Mutations in a minibinder against a Prosthecochloris SRPBCC family protein

The target was an SRPBCC family protein from Prosthecochloris: MAVEIKSSITRKIELGTDFDTVFGLLEDPPATARYFPKLENMEKLGDNSWRWDMERIGLGSVTFLKLSFNCRYRIERNKGVISWEPLDRDDRATIEGRLTVTTTDNGCRLDIESSGTGRLKLPAELEPILTSLATMVAEHLVDRFLHNIRDALNE

The starting minibinder was: MKSKKRQKELIKMAKLILELWGEFAEENGATEEDFDILEKGVEDAAKKDPDFSEGLSKEVKELRKKFQ

All structures and outcomes described here came from computational predictions, and none was measured.

The first trial put tyrosine in place of the binder's Leu10, asparagine in place of Leu18 and serine in place of Asn28. On the target, Leu10 had touched Pro123 and Glu125, Leu18 had rested on Ile129, and Asn28 had hydrogen-bonded to His140. The combination was predicted to be severely damaging. No reliable binding arrangement emerged, so the cause could not be traced.

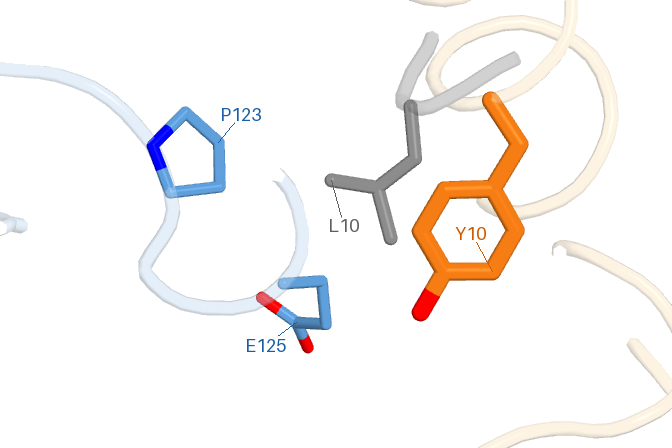
Tyrosine (orange) in place of Leu10 (gray), overlaid on the earlier design's pose beside target Pro123 and Glu125 (blue). The close-ups each come from a single predicted structure, whose polar contacts are dashed; only those that persist from model to model count as bonds in the text.

Next came arginine in place of Ile17, which lay against target Leu126, Ile129 and Leu130, and proline in place of Gly41, which grazed target Pro128. This variant was predicted to bind far worse and could not be placed with confidence. A charge among hydrophobic side chains and a proline within a helix were both plausible causes.

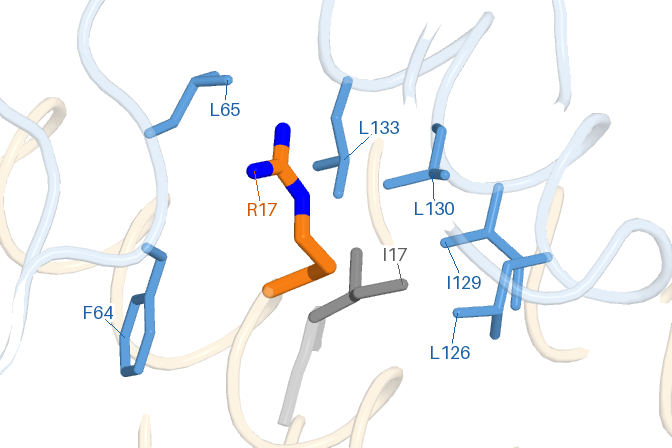
Arginine in place of Ile17, near target Phe64, Leu126, Ile129, Leu130 and Leu133.

The third trial used serine in place of Glu23, valine in place of Glu27 and glycine in place of Asp34. Their respective target partners had been Leu59, Lys38 (through a salt bridge) and Met136, with Asp34 also near the like-charged Glu139. The mutations were predicted to be very damaging. Ser23 hardly reached Leu59 and the other two kept no stable contact; glycine may also have loosened the second helix.

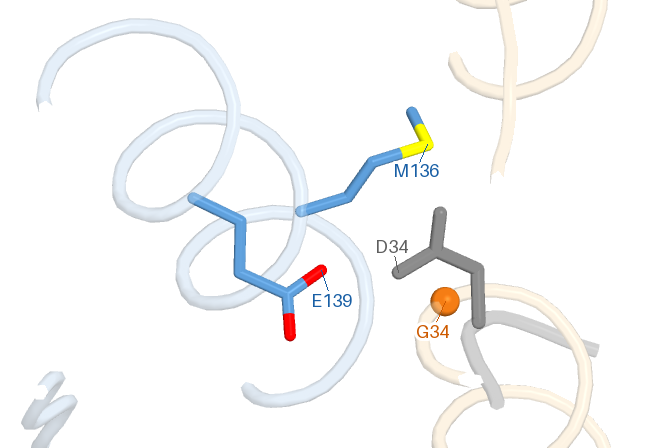
Glycine in place of Asp34, with target Met136 and Glu139.

Leucine in place of Met13 was paired with valine in place of Leu38. Met13 had covered target Pro123 and Leu126, while Leu38 had touched target Ser132 and made a backbone hydrogen bond to it. Predicted binding was much worse. Leu13 added target Leu122 and Val38 moved to Leu133, but binder Ile17 lost Leu126 and Ile129, suggesting an unfavorable shift in packing.

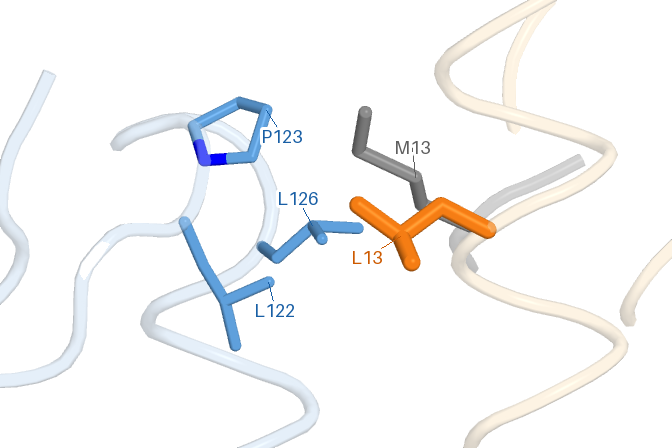
Leucine in place of Met13, beside target Leu122, Pro123 and Leu126.

The fifth trial introduced phenylalanine in place of Arg6, leucine in place of Glu23 and glycine in place of Leu56. Arg6 had formed a salt bridge with target Glu125, Glu23 had met target Leu59, and Leu56 had brushed target Ile129. The set was predicted to be highly damaging, and its placement was uncertain. Losing the charge pair or destabilizing the third helix could have contributed.

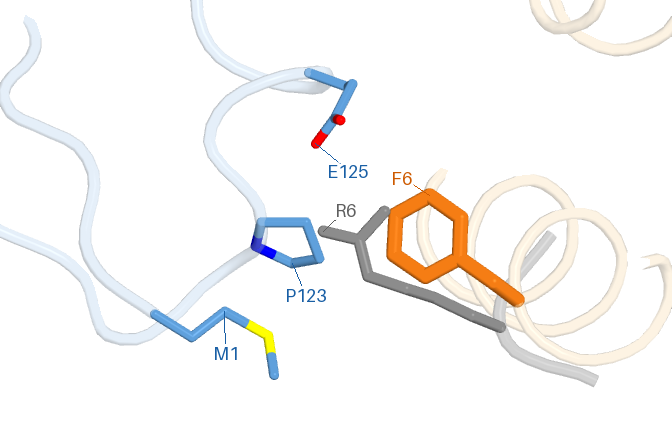
Phenylalanine in place of Arg6, with target Met1, Pro123 and Glu125.

Threonine then went in place of both Leu20 and Trp21, with tyrosine in place of Gly41. On the target, Leu20 had contacted Gly58, Leu59 and Phe64; Trp21 had lain over Leu133 and Met136 and hydrogen-bonded to Ser132; and Gly41 had skimmed Pro128. The design was predicted to bind far worse. Although Tyr41 reached target Pro128, Thr131 and Ser132, Thr20 lost Leu59 and Thr21 lost Ser132. Polar threonines, which also favor helices poorly, probably did not suit this hydrophobic face.

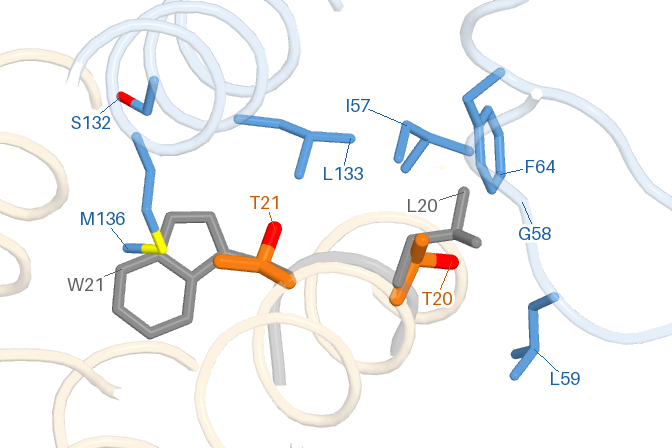
Threonines in place of Leu20 and Trp21, near target Leu59, Phe64, Ser132, Leu133 and Met136.

The seventh trial put isoleucine in place of Arg6, a salt-bridge partner of target Glu125, and glutamate in place of Leu10, which lay on target Pro123 and Glu125. This was predicted to be strongly damaging. Ile6 made no lasting contact and Glu10 sat close to Glu125, so an attraction had probably become a repulsion.

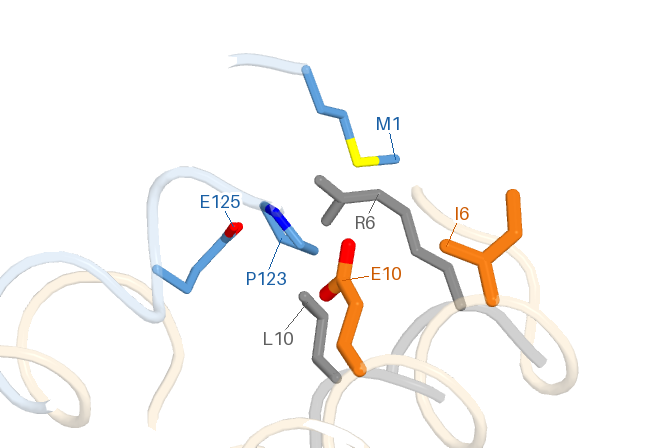
Glutamate in place of Leu10 and isoleucine in place of Arg6, with target Pro123 and Glu125.

Asparagine in place of Phe24 came with lysine in place of Asp34. The ring had spanned target Met136, Val137 and His140, and the aspartate had touched Met136 near Glu139. Binding was predicted to be much worse. Both new residues contacted only Met136, and any benefit from a positive charge near Glu139 was apparently outweighed, perhaps by the lost aromatic surface.

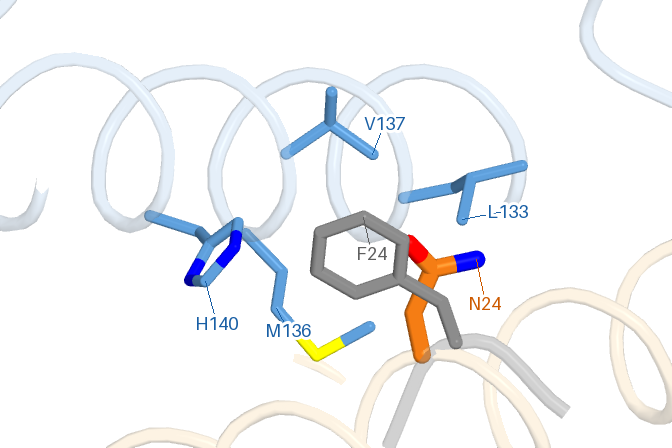
Asparagine in place of Phe24, beside target Leu133, Met136, Val137 and His140.

The ninth trial combined leucine in place of Lys2, which formed a salt bridge with target Glu125, and tyrosine in place of Leu10, which touched Glu125 and Pro123. The pair was predicted to be very damaging. Tyr10 kept both neighbors, but the salt bridges from binder Lys2 and Arg6 disappeared, a likely source of the penalty.

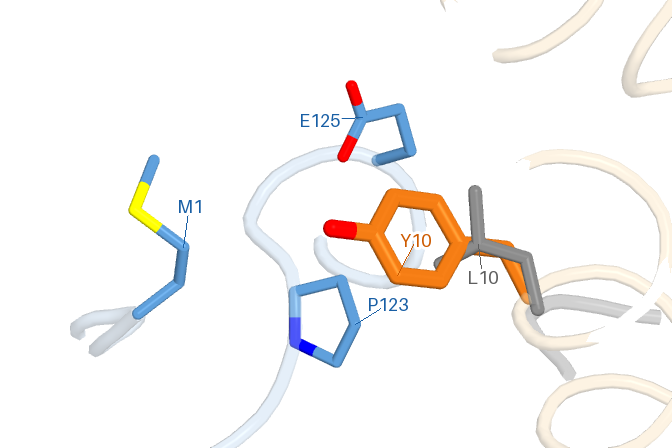
Tyrosine in place of Leu10, with target Met1, Pro123 and Glu125.

Still on the starting sequence, the tenth trial put phenylalanine in place of Leu16 and isoleucine in place of Leu20. Leu16 had only grazed target Leu59, whereas Leu20 had contacted Gly58, Leu59 and Phe64. These mutations were predicted to be advantageous, and both entered the parent sequence. Each new side chain lay against Leu59 and Phe64, and Ile20 also reached target Leu133. Binder Phe24 now touched target Lys38, which lost its salt bridge to Glu27. Fuller hydrophobic packing probably explained the gain, though neither mutation was tested alone.

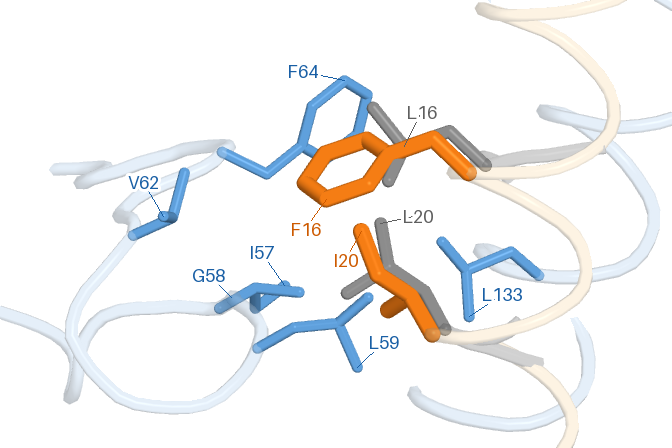
Isoleucine in place of Leu20 and phenylalanine in place of Leu16, near target Gly58, Leu59, Phe64 and Leu133.

Glycine in place of Ala14 and aspartate in place of Glu19 followed. Ala14 had lightly touched target Leu126 and Ile129, and Glu19 had leaned on target Leu59. The pair was predicted to be tolerated, with no real gain, and was not kept. Gly14 still brushed Leu126 and Asp19 retained Leu59, so little had changed at the interface.

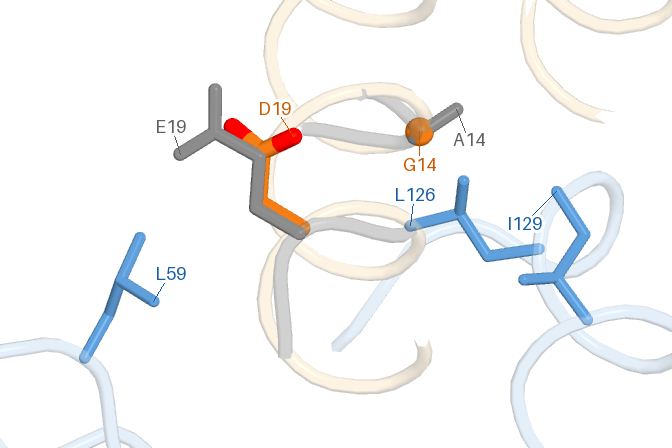
Aspartate in place of Glu19 and glycine in place of Ala14, with target Leu59, Leu126 and Ile129.

The twelfth trial used lysine in place of Glu19, serine in place of Glu27 and tyrosine in place of Gly41. Glu19 had touched target Leu59, Glu27 now lacked a stable partner, and Gly41 had just reached target Pro128. Predicted binding was about the same, and the parent sequence stood. Lys19 kept Leu59 and Tyr41 covered target Pro128, Thr131 and Ser132, but lost hydrogen bonds to target His140 and Ser132 may have offset the added packing.

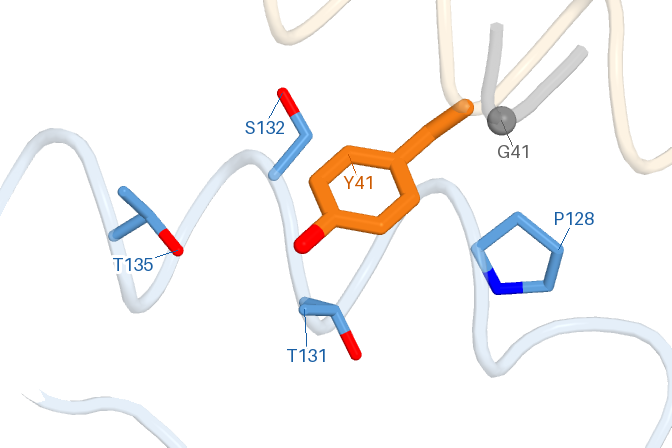
Tyrosine in place of Gly41, beside target Pro128, Thr131, Ser132 and Thr135.

Arginine in place of Lys2, which paired with target Glu125, was tried alongside glutamate in place of Asp44, which rested on target Pro128. These were predicted to be neutral and were not carried forward. Arg2 preserved the salt bridge while Glu44 eased away from Pro128; conserving both charges probably limited the effect.

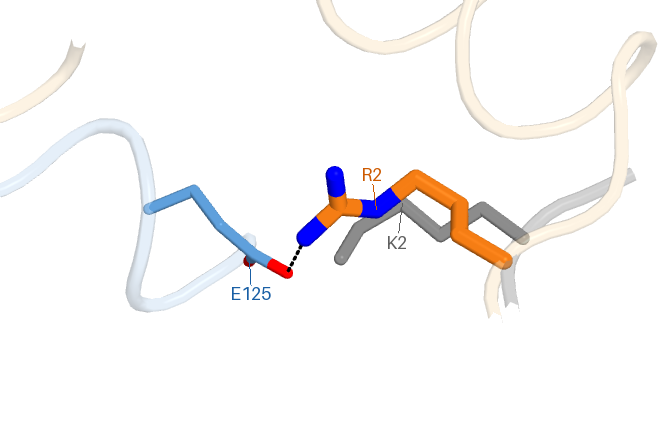
Arginine in place of Lys2, with target Glu125.

The fourteenth trial put leucine in place of Phe24 and phenylalanine in place of Leu38. Phe24 had contacted target Lys38, Met136, Val137 and His140, and binder Leu38 had hydrogen-bonded through its backbone to target Ser132. The variant was predicted to bind far worse. Phe38 touched target Ile129 and Ser132, but Leu24 retained only Met136, as asparagine had. Hydrophobicity alone seemed insufficient to replace the ring.

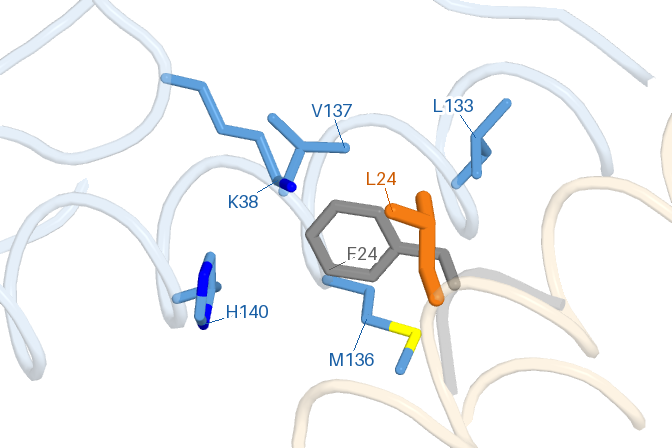
Leucine in place of Phe24, near target Lys38, Met136, Val137 and His140.

Then came histidine in place of Leu10, tyrosine in place of Glu23 and alanine in place of Glu27. Leu10 had touched target Pro123 and Glu125, Glu23 had met target Leu59, and Glu27 had no regular partner. Together they were predicted to be severely damaging. His10 hydrogen-bonded to Glu125 and Tyr23 kept Leu59, but the binder's Arg6 salt bridge and Leu38 backbone hydrogen bond were lost, possibly costing more than the new bond supplied.

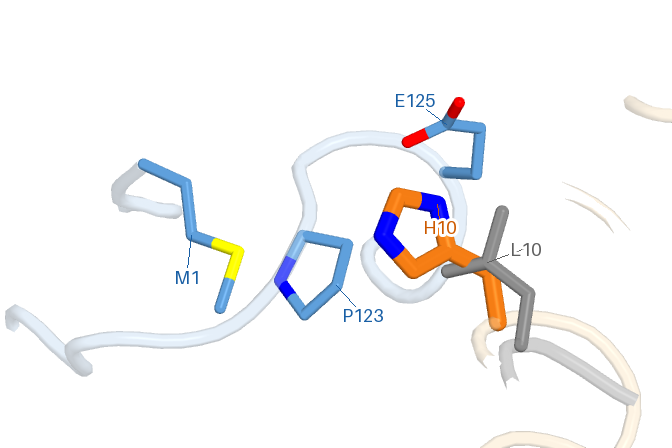
Histidine in place of Leu10, with target Met1, Pro123 and Glu125.

The sixteenth trial placed phenylalanine in place of Leu10, beside target Pro123 and Glu125, and aspartate in place of Glu23, beside target Leu59. It was predicted to bind worse. Asp23 held its contact, while Phe10 exchanged Pro123 for target Leu126, hinting that a ring fitted this site less well.

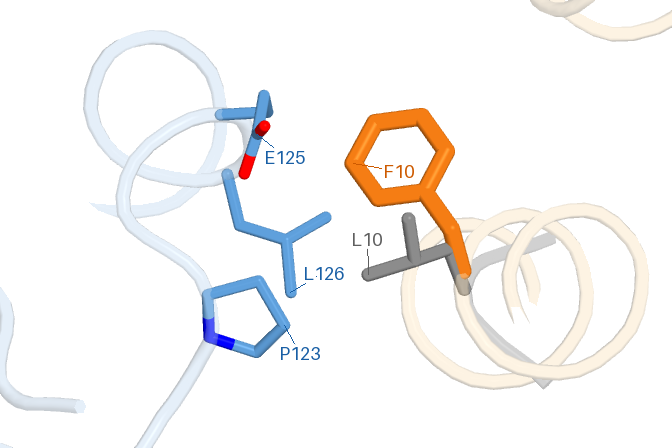
Phenylalanine in place of Leu10, near target Pro123, Glu125 and Leu126.

Isoleucine in place of Leu10 was next combined with alanine in place of Trp21. Leu10 had lain on target Pro123 and Glu125, and Trp21 had covered target Ser132, Leu133 and Met136, with a hydrogen bond to the serine. This design was predicted to bind better and became the parent sequence. Ile10 kept both partners and added Leu126, while Ala21 touched only Met136. Binder Ile17, Leu18 and Ile20 gained target Leu133, Ile129 and Gly58, respectively, although Phe16 lost Phe64, Glu19 loosened from Leu59 and Ile20 lost Leu133. Removing the bulky indole may have let the helix settle differently, but the two mutations' contributions could not be separated.

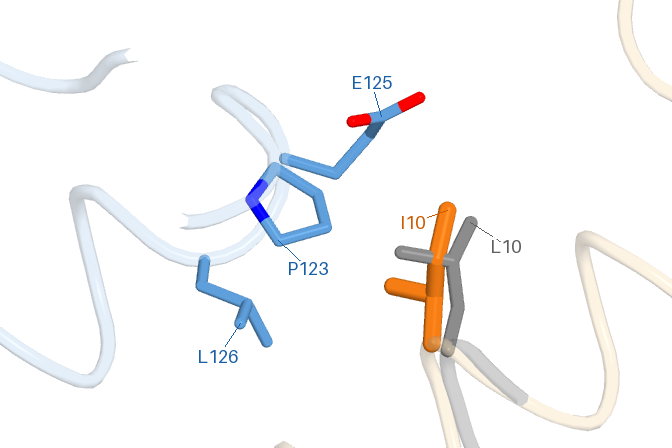
Isoleucine in place of Leu10, near target Pro123, Glu125 and Leu126.

The eighteenth trial used glycine in place of Ala14, glutamine in place of Asp34 and isoleucine in place of Leu63. Ala14 had grazed target Leu126 and Ile129, Asp34 now touched target Met136 and hydrogen-bonded to His140, and Leu63 had no persistent contact. The set was predicted to be highly damaging. Gln34 kept Met136 but lost His140, and binder Ile17, Ile20 and Ala21 each shed a contact. Since Gly14 had been tolerated earlier and Ile63 stayed off the target, losing the aspartate was the likeliest cause.

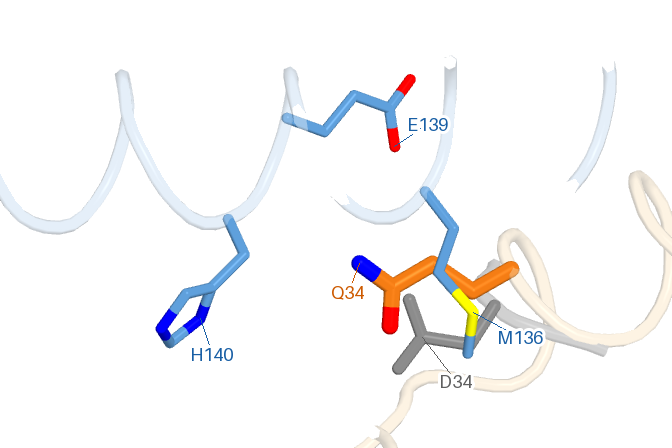
Glutamine in place of Asp34, with target Met136, Glu139 and His140.

Aspartate in place of Ala14 was tried with glutamine in place of Glu19 and valine in place of Phe52. All had made only glancing target contacts: Ala14 with Leu126 and Ile129, Glu19 with Leu59, and Phe52 with Glu125. The mutations were predicted to be advantageous and were retained. Asp14 settled against Ile129 and Gln19 against Leu59, while Val52 had no stable partner. Binder Glu23 gained a hydrogen bond to the backbone of target Gly60, Ile20 regained target Leu133, and Lys48 reached target Pro128. The benefit may have come from these scattered adjustments, and no single mutation could be credited.

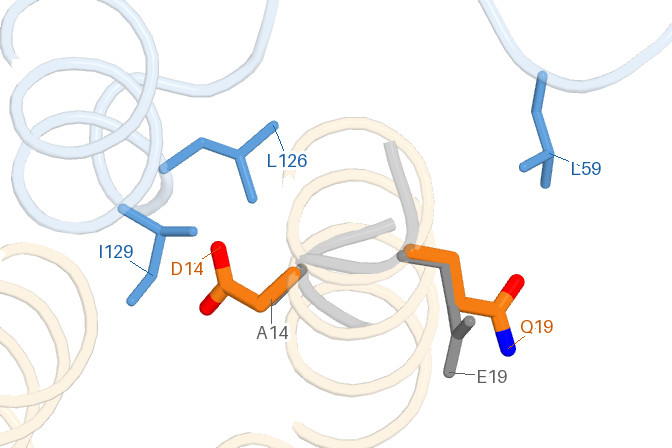
Aspartate in place of Ala14 and glutamine in place of Glu19, with target Leu59, Leu126 and Ile129.

That design was the best overall, carrying Ile10, Asp14, Phe16, Gln19, Ile20, Ala21 and Val52. It had a confidently modelled interface and was predicted to bind far better than the start. Its sequence was: MKSKKRQKEIIKMDKFILQIAGEFAEENGATEEDFDILEKGVEDAAKKDPDVSEGLSKEVKELRKKFQ

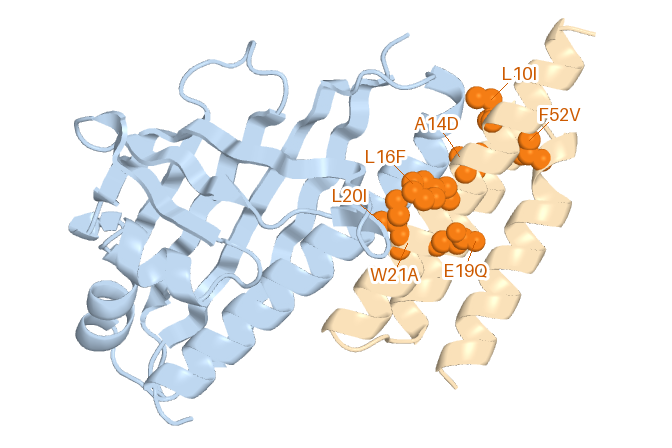
The final complex, with the target pale blue, the binder pale orange and side chains that differ from the start as orange spheres.

For this target, the predictions favored a hydrophobic face along the binder's first helix. That meant an aliphatic residue at position 10 and methionine at 13 against target Pro123 and Leu126, isoleucine at 17 among target Leu126, Ile129, Leu130 and Leu133, and Phe16 with Ile20 toward target Leu59 and Phe64. Alanine sufficed at 21 alongside Ile10, whereas position 24 appeared to need its ring across target Met136, Val137 and His140. Around this face, the favored polar contacts were Arg6 with target Glu125 and Asp34 with target His140, while position 19 accepted varied polar side chains.

The predictions disfavored rings or a negative charge at binder position 10, a charge at 17, threonines at 20 and 21, smaller side chains at 24, proline in the second helix, and replacement of Arg6, Asp34 or Leu38. Each of those mutations came with others, so the warnings that recurred, at positions 6, 10, 24, 34 and 38, were the best supported.